The target, a GIY-YIG nuclease family protein from Fibrobacter, or possibly one domain of it: MPHFVYMLRCAGNRIYTGYAVDVEARFEQHKSGKGAKFTKAFPPECILRKFELESHGMALRLEARIKKLPRPQKELLASGDAELAKKLLEELADN

The starting design, an 89-residue minibinder: MKYKKLIKKLLKNKKFKKILKKKFKKIKKDYPTVDFDDAYSSIFAEALKIDRKLSDALNKAYEQLIKEENLKPSDDSYKKFLEELYKEL

Predicted starting complex, target first:
């Protein structure tokens, strides 16, 4: 079973980070107003990035780590930056 | 059920139990419009701040519940797990 962390562009140029086994289905839930309090307040516009992790626990750890990032790093990561992504994944592997 | 034993073991951590009480106060305030996926992730993040062993144990209890109930990760299964946590709180 796949484990994804995903990043969404939301209204007001906001970024939402979440976990799902099916990102597209979860995105549709957010769009229909059945998602998180954040995405009800700031409706999602598109999926910016997905990360596939080998386990539920690793995905949850990555999600927590991304949520702590300062806004400029969230934007960089969401834009597809490989070096920041590699750094974060290596931190999870070491801990 | 094995997952209930795992939940009881988790709740022996007094710091985590205190955090859970605060989280459930907010969840009850937002009910029934709670996103349980997001609520579980938030609780996991708080457990991780305490230590990795606690966050691993939390997720092990959740994974045991979905295994015993023949469920998948979903808003419904997160809701069920949080309800079981609350019962033991």
């Amino acid at each position: 079973m796949p484990h994804f962390v995903y990043m969404l562009r939301c209204a007001g140029n906001r970024i939402y980070t979440g976990y799902a086994v099916d990102v597209e289905a979860r995105f549709e839930q957010h769009k229909s107003g059945k998602g998180a309090k954040f995405t009800k307040a700031f409706p999602p516009e598109c999926i910016l990035r997905k990360f596939e992790l080998e386990s539920h626990g690793m995905a949850l750890r990555l999600e927590a780590r991304i949520k702590k990032l300062p806004r400029p790093q969230k934007e960089l990561l969401a834009s597809g930056d490989a070096e920041l992504a590699k750094k974060l994944l290596e931190e999870l592997a070491d801990n | 059920m094995k997952y209930k034993k795992l939940i009881k073991k988790l709740l022996k951590n007094k710091k985590f139990k205190k955090i859970l009480k605060k989280k459930f106060k907010k969840i009850k305030k937002d009910y029934p419009t709670v996103d349980f996926d997001d609520a579980y992730s938030s609780i996991f993040a708080e457990a991780l701040k305490i230590d990795r062993k606690l966050s691993d144990a939390l997720n092990k209890a959740y994974e045991q519940l979905i295994k015993e109930e023949n469920l998948k990760p979903s808003d419904d299964s997160y809701k069920k797990f949080l309800e079981e946590l609350y019962k033991e709180l």

The site included a helical face of the target running from His56 to Lys67, strand residues such as Tyr16 and Tyr19, and a basic stretch around Arg26 and Lys37. The binder met it mainly through its third and fourth helices and nearby loops. All structures and outcomes here are unverified predictions, computed rather than measured. Each candidate was made from, and compared with, the best design so far, called the parent.

With lysine in place of the binder's Leu48, the predicted interface was less stable. Leucine, in the third helix, had only grazed the target's Arg61 and Ala64. The model could not place the variant reliably, so its contacts were unknown.

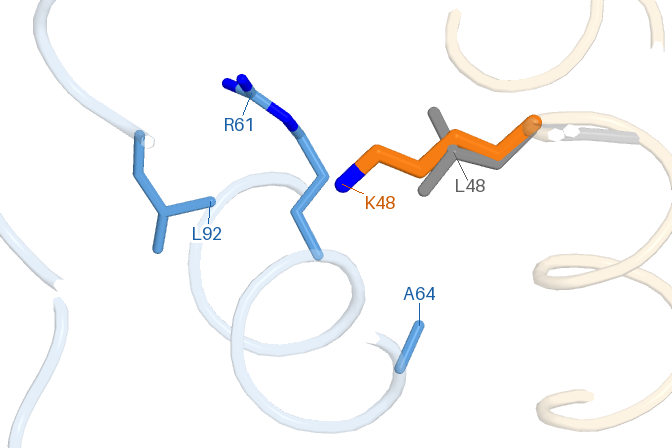
Lysine replacing Leu48, overlaid on the parent's pose near target Arg61 and Ala64, with the old side chain gray, the new orange and target residues blue. In every panel, a dashed line is a polar contact in that particular model; the description keeps to bonds found in a majority of the models.

Arginine in place of the binder's Leu48 gave a looser predicted grip, again without a dependable pose. Both substitutions exchanged a compact nonpolar side chain for a long, positive one, which may have been unwelcome beside the target's Arg61.

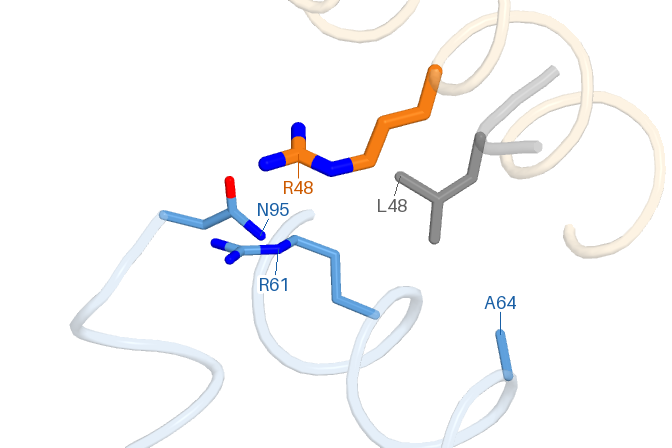
Arginine replacing Leu48, with target Arg61, Ala64 and Asn95.

The candidate with aspartate in place of Asn59, in the binder's fourth helix, was predicted to bind better. Aspartate kept asparagine's hydrogen bond and packing with the target's His56 and added a hydrogen bond to the target's Gly57 backbone, while the binder's Tyr40 gained contact with His56. A carboxylate is a strong hydrogen-bond acceptor, which probably suited this spot. This became the parent.

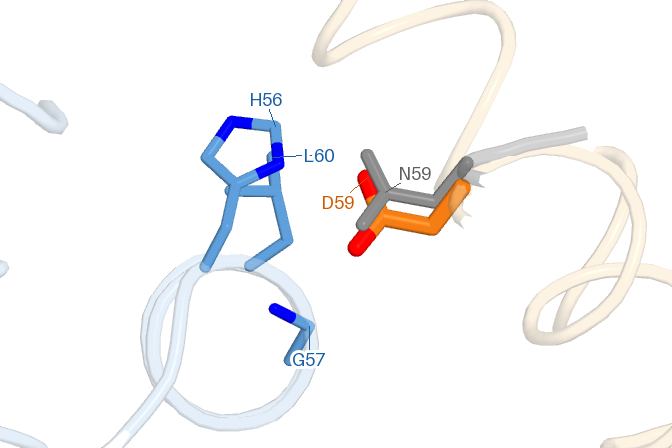
Aspartate replacing Asn59, with target His56, Gly57 and Leu60.

With glutamate in place of the binder's Asp37 and glutamine in place of its Arg52, the modelled interface was far less stable. Glutamate added a salt bridge to the target's Arg26, but glutamine lost arginine's contacts with the target's Arg61 and Asn95. The binder shifted, breaking salt bridges to the target's Lys37 and Lys67. One new ion pair evidently did not offset the losses.

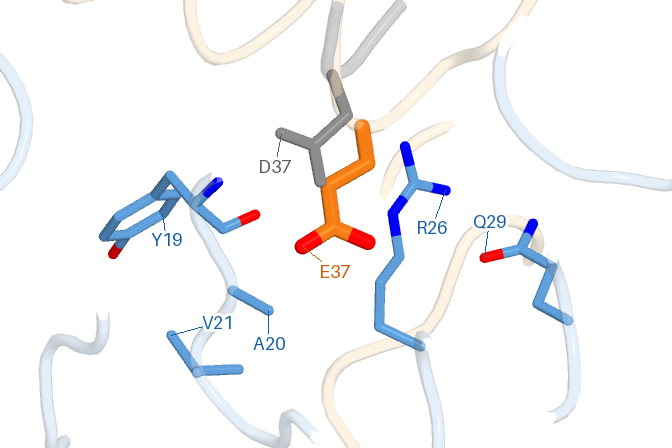
Glutamate replacing Asp37, with target Tyr19, Val21 and Arg26.

Glutamine in place of the binder's Leu48, with glutamate in place of its Lys72, loosened the predicted grip. Position 48 still brushed the target's Arg61 and Ala64, and loop position 72 still lay against the target's Met1, so the contacts did not explain the decline.

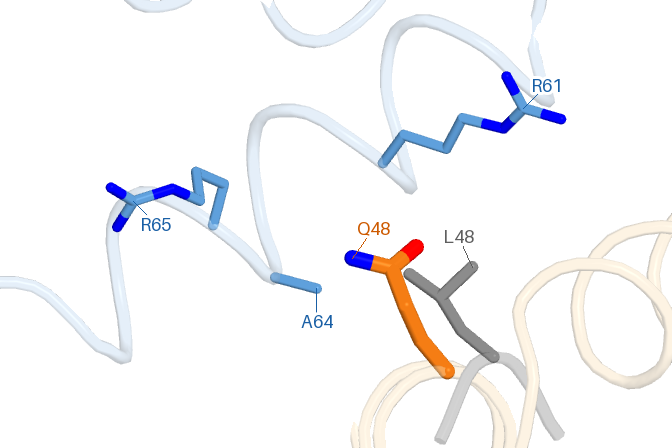
Glutamine replacing Leu48, with target Arg61, Ala64 and Arg65.

The candidate with glutamate in place of the binder's Asp35 and valine in place of its Phe44 was expected to bind far worse. No reliable pose emerged. Asp35, in a loop, had bridged to the target's Arg26 and hydrogen-bonded to its Ala36 backbone, while Phe44 had covered the target's Leu60 and Arg61. Lengthening the acid or removing the ring could each have spoiled the fit.

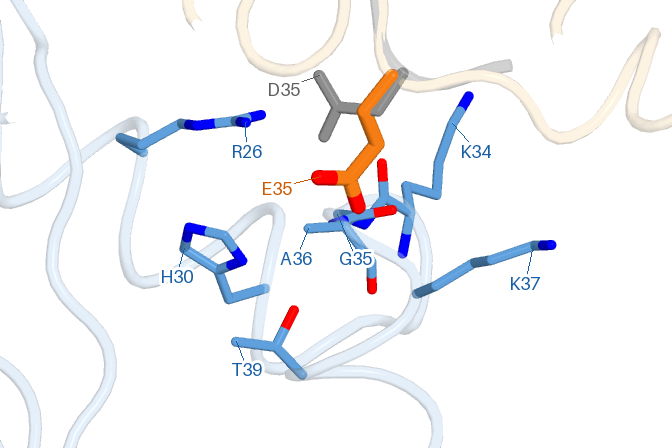
Glutamate replacing Asp35, overlaid on the parent's pose, with target Arg26, Gly35 and Ala36.

With alanine in place of the binder's Asp30 and serine in place of its Arg52, the computed interface was far less stable, and its arrangement uncertain. Alanine could not keep the second helix's salt bridge to the target's Lys37, and serine was probably too short to reach the target's Arg61 and Asn95.

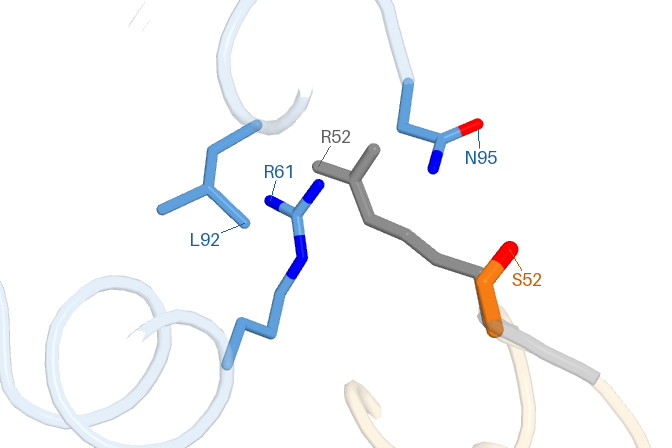
Serine replacing Arg52, overlaid on the parent's pose, with target Arg61, Leu92 and Asn95.

Phenylalanine in place of Tyr78, in the binder's fifth helix, made the predicted grip far looser and left no trustworthy pose. Tyrosine had packed against the target's His56 and hydrogen-bonded to it. Only the hydroxyl was removed, which suggested that this hydrogen bond mattered greatly.

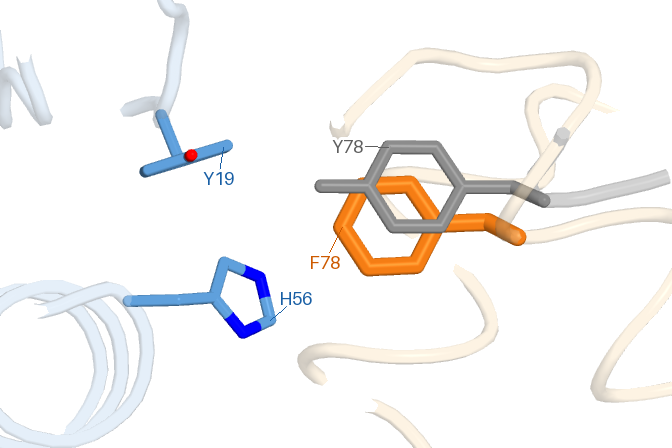
Phenylalanine replacing Tyr78, with target Tyr19 and His56.

The candidate with glutamate in place of the binder's Asp37 and leucine in place of its Phe44 was predicted to bind far worse, and could not be positioned with confidence. Leucine may have covered the target's Leu60 and Arg61 less well than a ring. However, glutamate at 37, by the target's Arg26, had also featured in an earlier setback and could not be cleared.

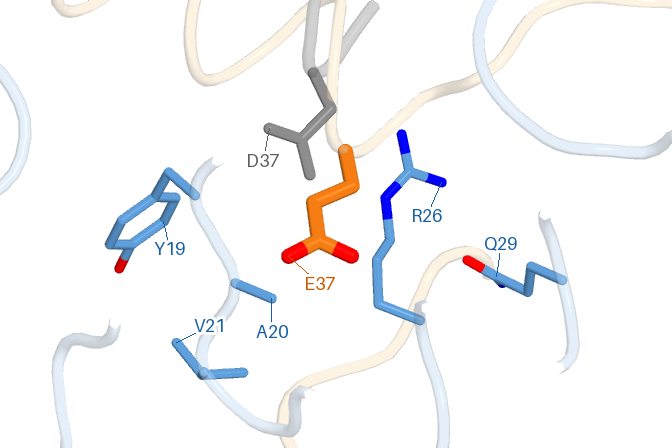
Glutamate replacing Asp37, with target Tyr19, Arg26 and Gln29.

With histidine in place of the binder's Asp37 and tyrosine in place of its Pro73, the predicted interface was far more stable. Where aspartate had rested on the target's Arg26, histidine lay against the target's Tyr19 and hydrogen-bonded to its backbone. Tyrosine kept proline's contacts with the target's Met1 and Val21 and also reached its His3 and His56. The larger rings plausibly buried more surface, outweighing a lost salt bridge from the binder's Asp38 to the target's Lys67. Both substitutions entered the parent.

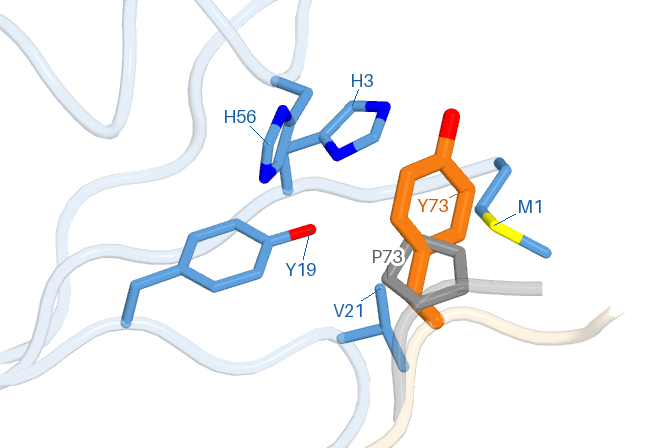
Tyrosine replacing Pro73, with target Met1, His3, Val21 and His56.

Lysines in place of the binder's Arg52 and Tyr62 left the modelled grip far looser. Lys52 lost arginine's hold on the target's Arg61 and Asn95, and Lys62 only skimmed the target's Met1, whereas tyrosine had lain against its His56. The binder moved, losing hydrogen bonds to the target's Tyr16 and Glu63. Positive charge alone apparently could not stand in for arginine.

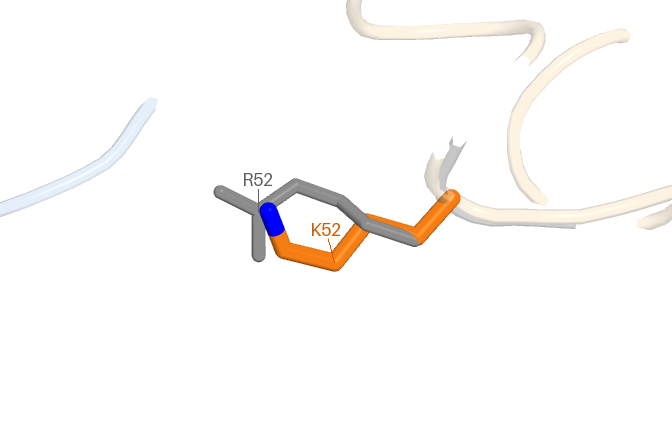
Lysine replacing Arg52, with the parent overlaid on the new pose and no target residue near enough to draw.

The candidate with glutamines in place of the binder's Phe44 and Tyr62 was expected to bind far worse. Its pose was unresolved. Flexible amides were probably poor replacements for the rings that had covered the target's Leu60, Arg61 and His56.

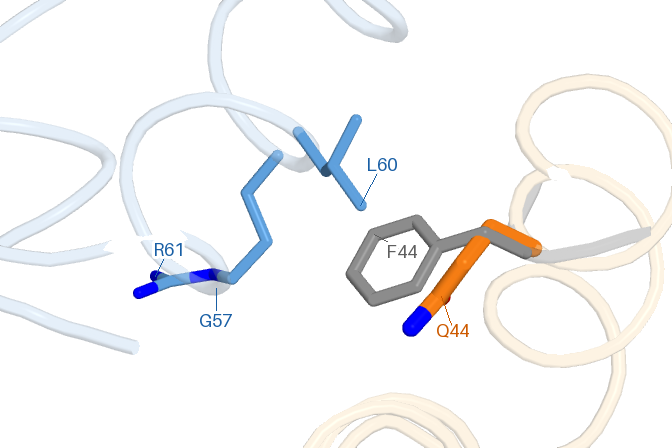
Glutamine replacing Phe44, overlaid on the parent's pose, with target Gly57, Leu60 and Arg61.

With asparagine in place of the binder's Asp38 and tryptophan in place of its Tyr40, the computed interface was far less stable. Position 38 traded its hydrogen bond to the target's Tyr16 for one to its Arg26, and tryptophan kept contact with the target's His56 but lost Leu60. Either the missing charge or the added bulk may have driven the accompanying shift in pose.

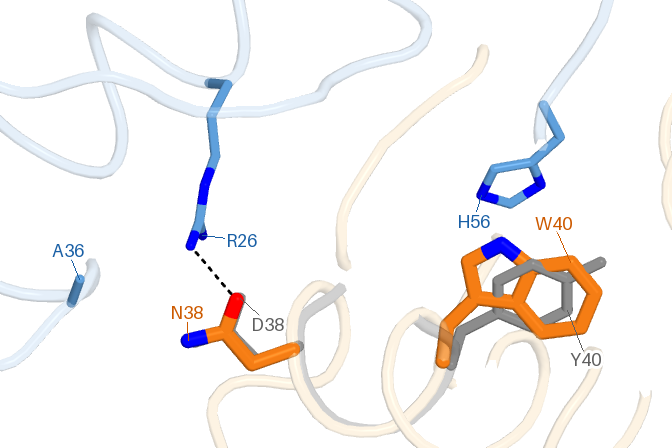
Asparagine replacing Asp38 and tryptophan replacing Tyr40, with the parent overlaid on the new pose, near target Arg26, Ala36 and His56.

Glutamate in place of the binder's Asp38, with alanine in place of its Ser42, tightened the predicted grip. Glutamate kept the hydrogen bond to the target's Tyr16, added packing against it and restored the salt bridge to the target's Lys67, despite approaching the target's acidic Glu63. Neither residue at 42 made steady contact. The longer acid was the likelier contributor, though alanine may have steadied the helix. Both were carried forward.

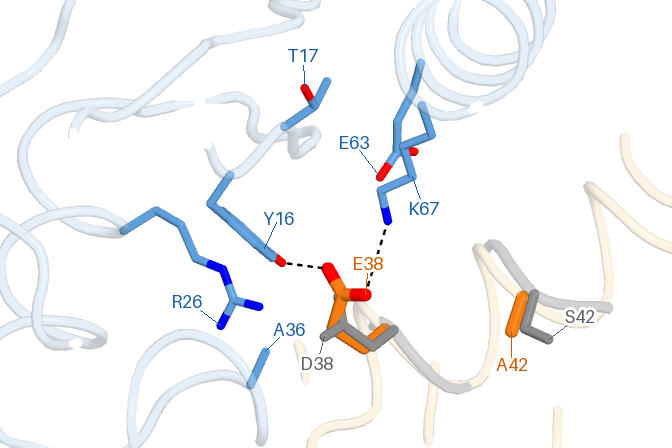
Glutamate replacing Asp38 and alanine replacing Ser42, with target Tyr16, Glu63 and Lys67.

The candidate with aspartate in place of the binder's own Glu63 was predicted to bind worse. Both acids barely reached the target's His56, so the contacts offered no explanation. Aspartate's lower helix propensity might have unsettled the fourth helix.

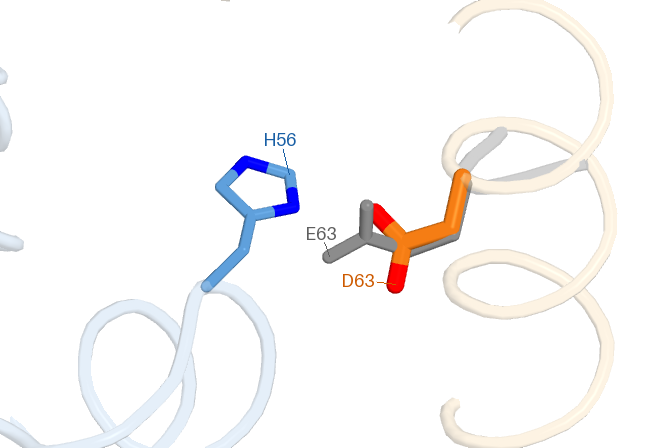
Aspartate replacing binder Glu63, with target His56.

With aspartate in place of the binder's Glu38 and histidine in place of its Tyr73, the modelled interface was far less stable. Aspartate kept the hydrogen bond to the target's Tyr16 but lost the packing there and the bridge to its Lys67. Histidine no longer touched the target's His3. Reach appeared to matter, although the two effects could not be separated.

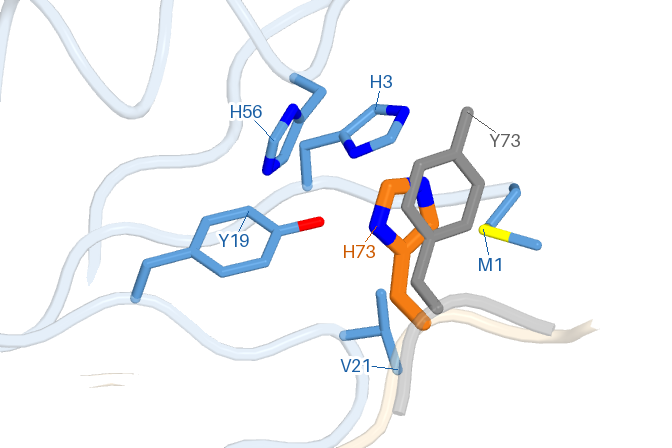
Histidine replacing Tyr73, with target Met1, His3, Val21 and His56.

Aspartate in place of the binder's Ala45, with isoleucine in place of its Leu48, gave a far looser predicted grip. Position 45 went from grazing the target's Ala64 to grazing its Leu60. Leucine had by now settled against the target's Arg61, whereas isoleucine only brushed its Gly57. The binder slid, losing hydrogen bonds to the target's Tyr16 and Ala36. A charge near nonpolar surface, or a differently branched side chain, may have been responsible.

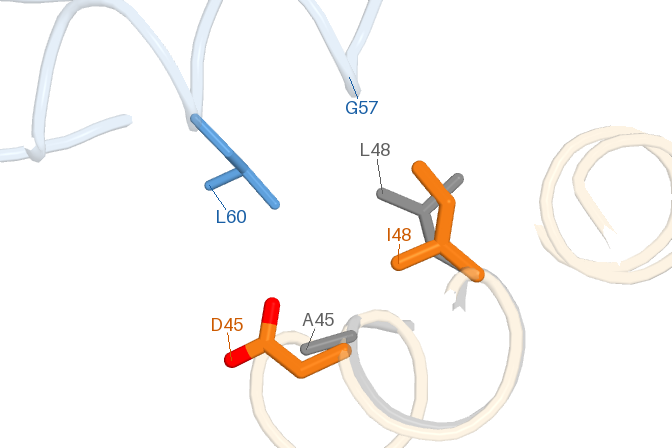
Aspartate replacing Ala45 and isoleucine replacing Leu48, with the parent overlaid on the new pose, near target Gly57 and Leu60.

The best design overall carried His37, Glu38, Ala42, Asp59 and Tyr73. It had a confidently modelled interface and was predicted to bind far better than the starting design.

Its sequence: MKYKKLIKKLLKNKKFKKILKKKFKKIKKDYPTVDFHEAYSAIFAEALKIDRKLSDALDKAYEQLIKEENLKYSDDSYKKFLEELYKEL

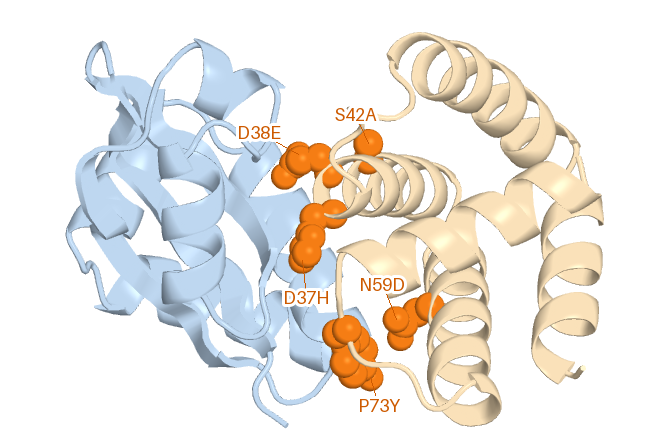
The final complex, with the target pale blue, the binder pale orange and side chains that differ from the start as orange spheres.

The predictions favored surrounding the target's His56 with the binder's tyrosines at 40, 62, 73 and 78 and an aspartate at 59. Single substitutions supported the Asp59 carboxylate and the Tyr78 hydroxyl most directly. Along the same target helix, they favored the binder's Phe44 over Leu60 and Arg61, with its Leu48 and Arg52 also against Arg61.

Elsewhere, the preferred binder offered acids of suitable length: Asp30 for the target's Lys37, Asp35 for its Arg26, and Glu38 for its Tyr16 and Lys67. The binder's Ser41 hydrogen-bonded to the target's Glu63. Histidine at 37 was favored together with Tyr73, though in the final model it rested on the target's Arg26, leaving its Tyr19 contact uncertain.

The predictions argued against positive charge at binder position 48 and against shortening the acid at 63. Candidates that replaced Phe44, Arg52 or Tyr62 all fared far worse, though always with a second substitution, so the model favored leaving those three in place.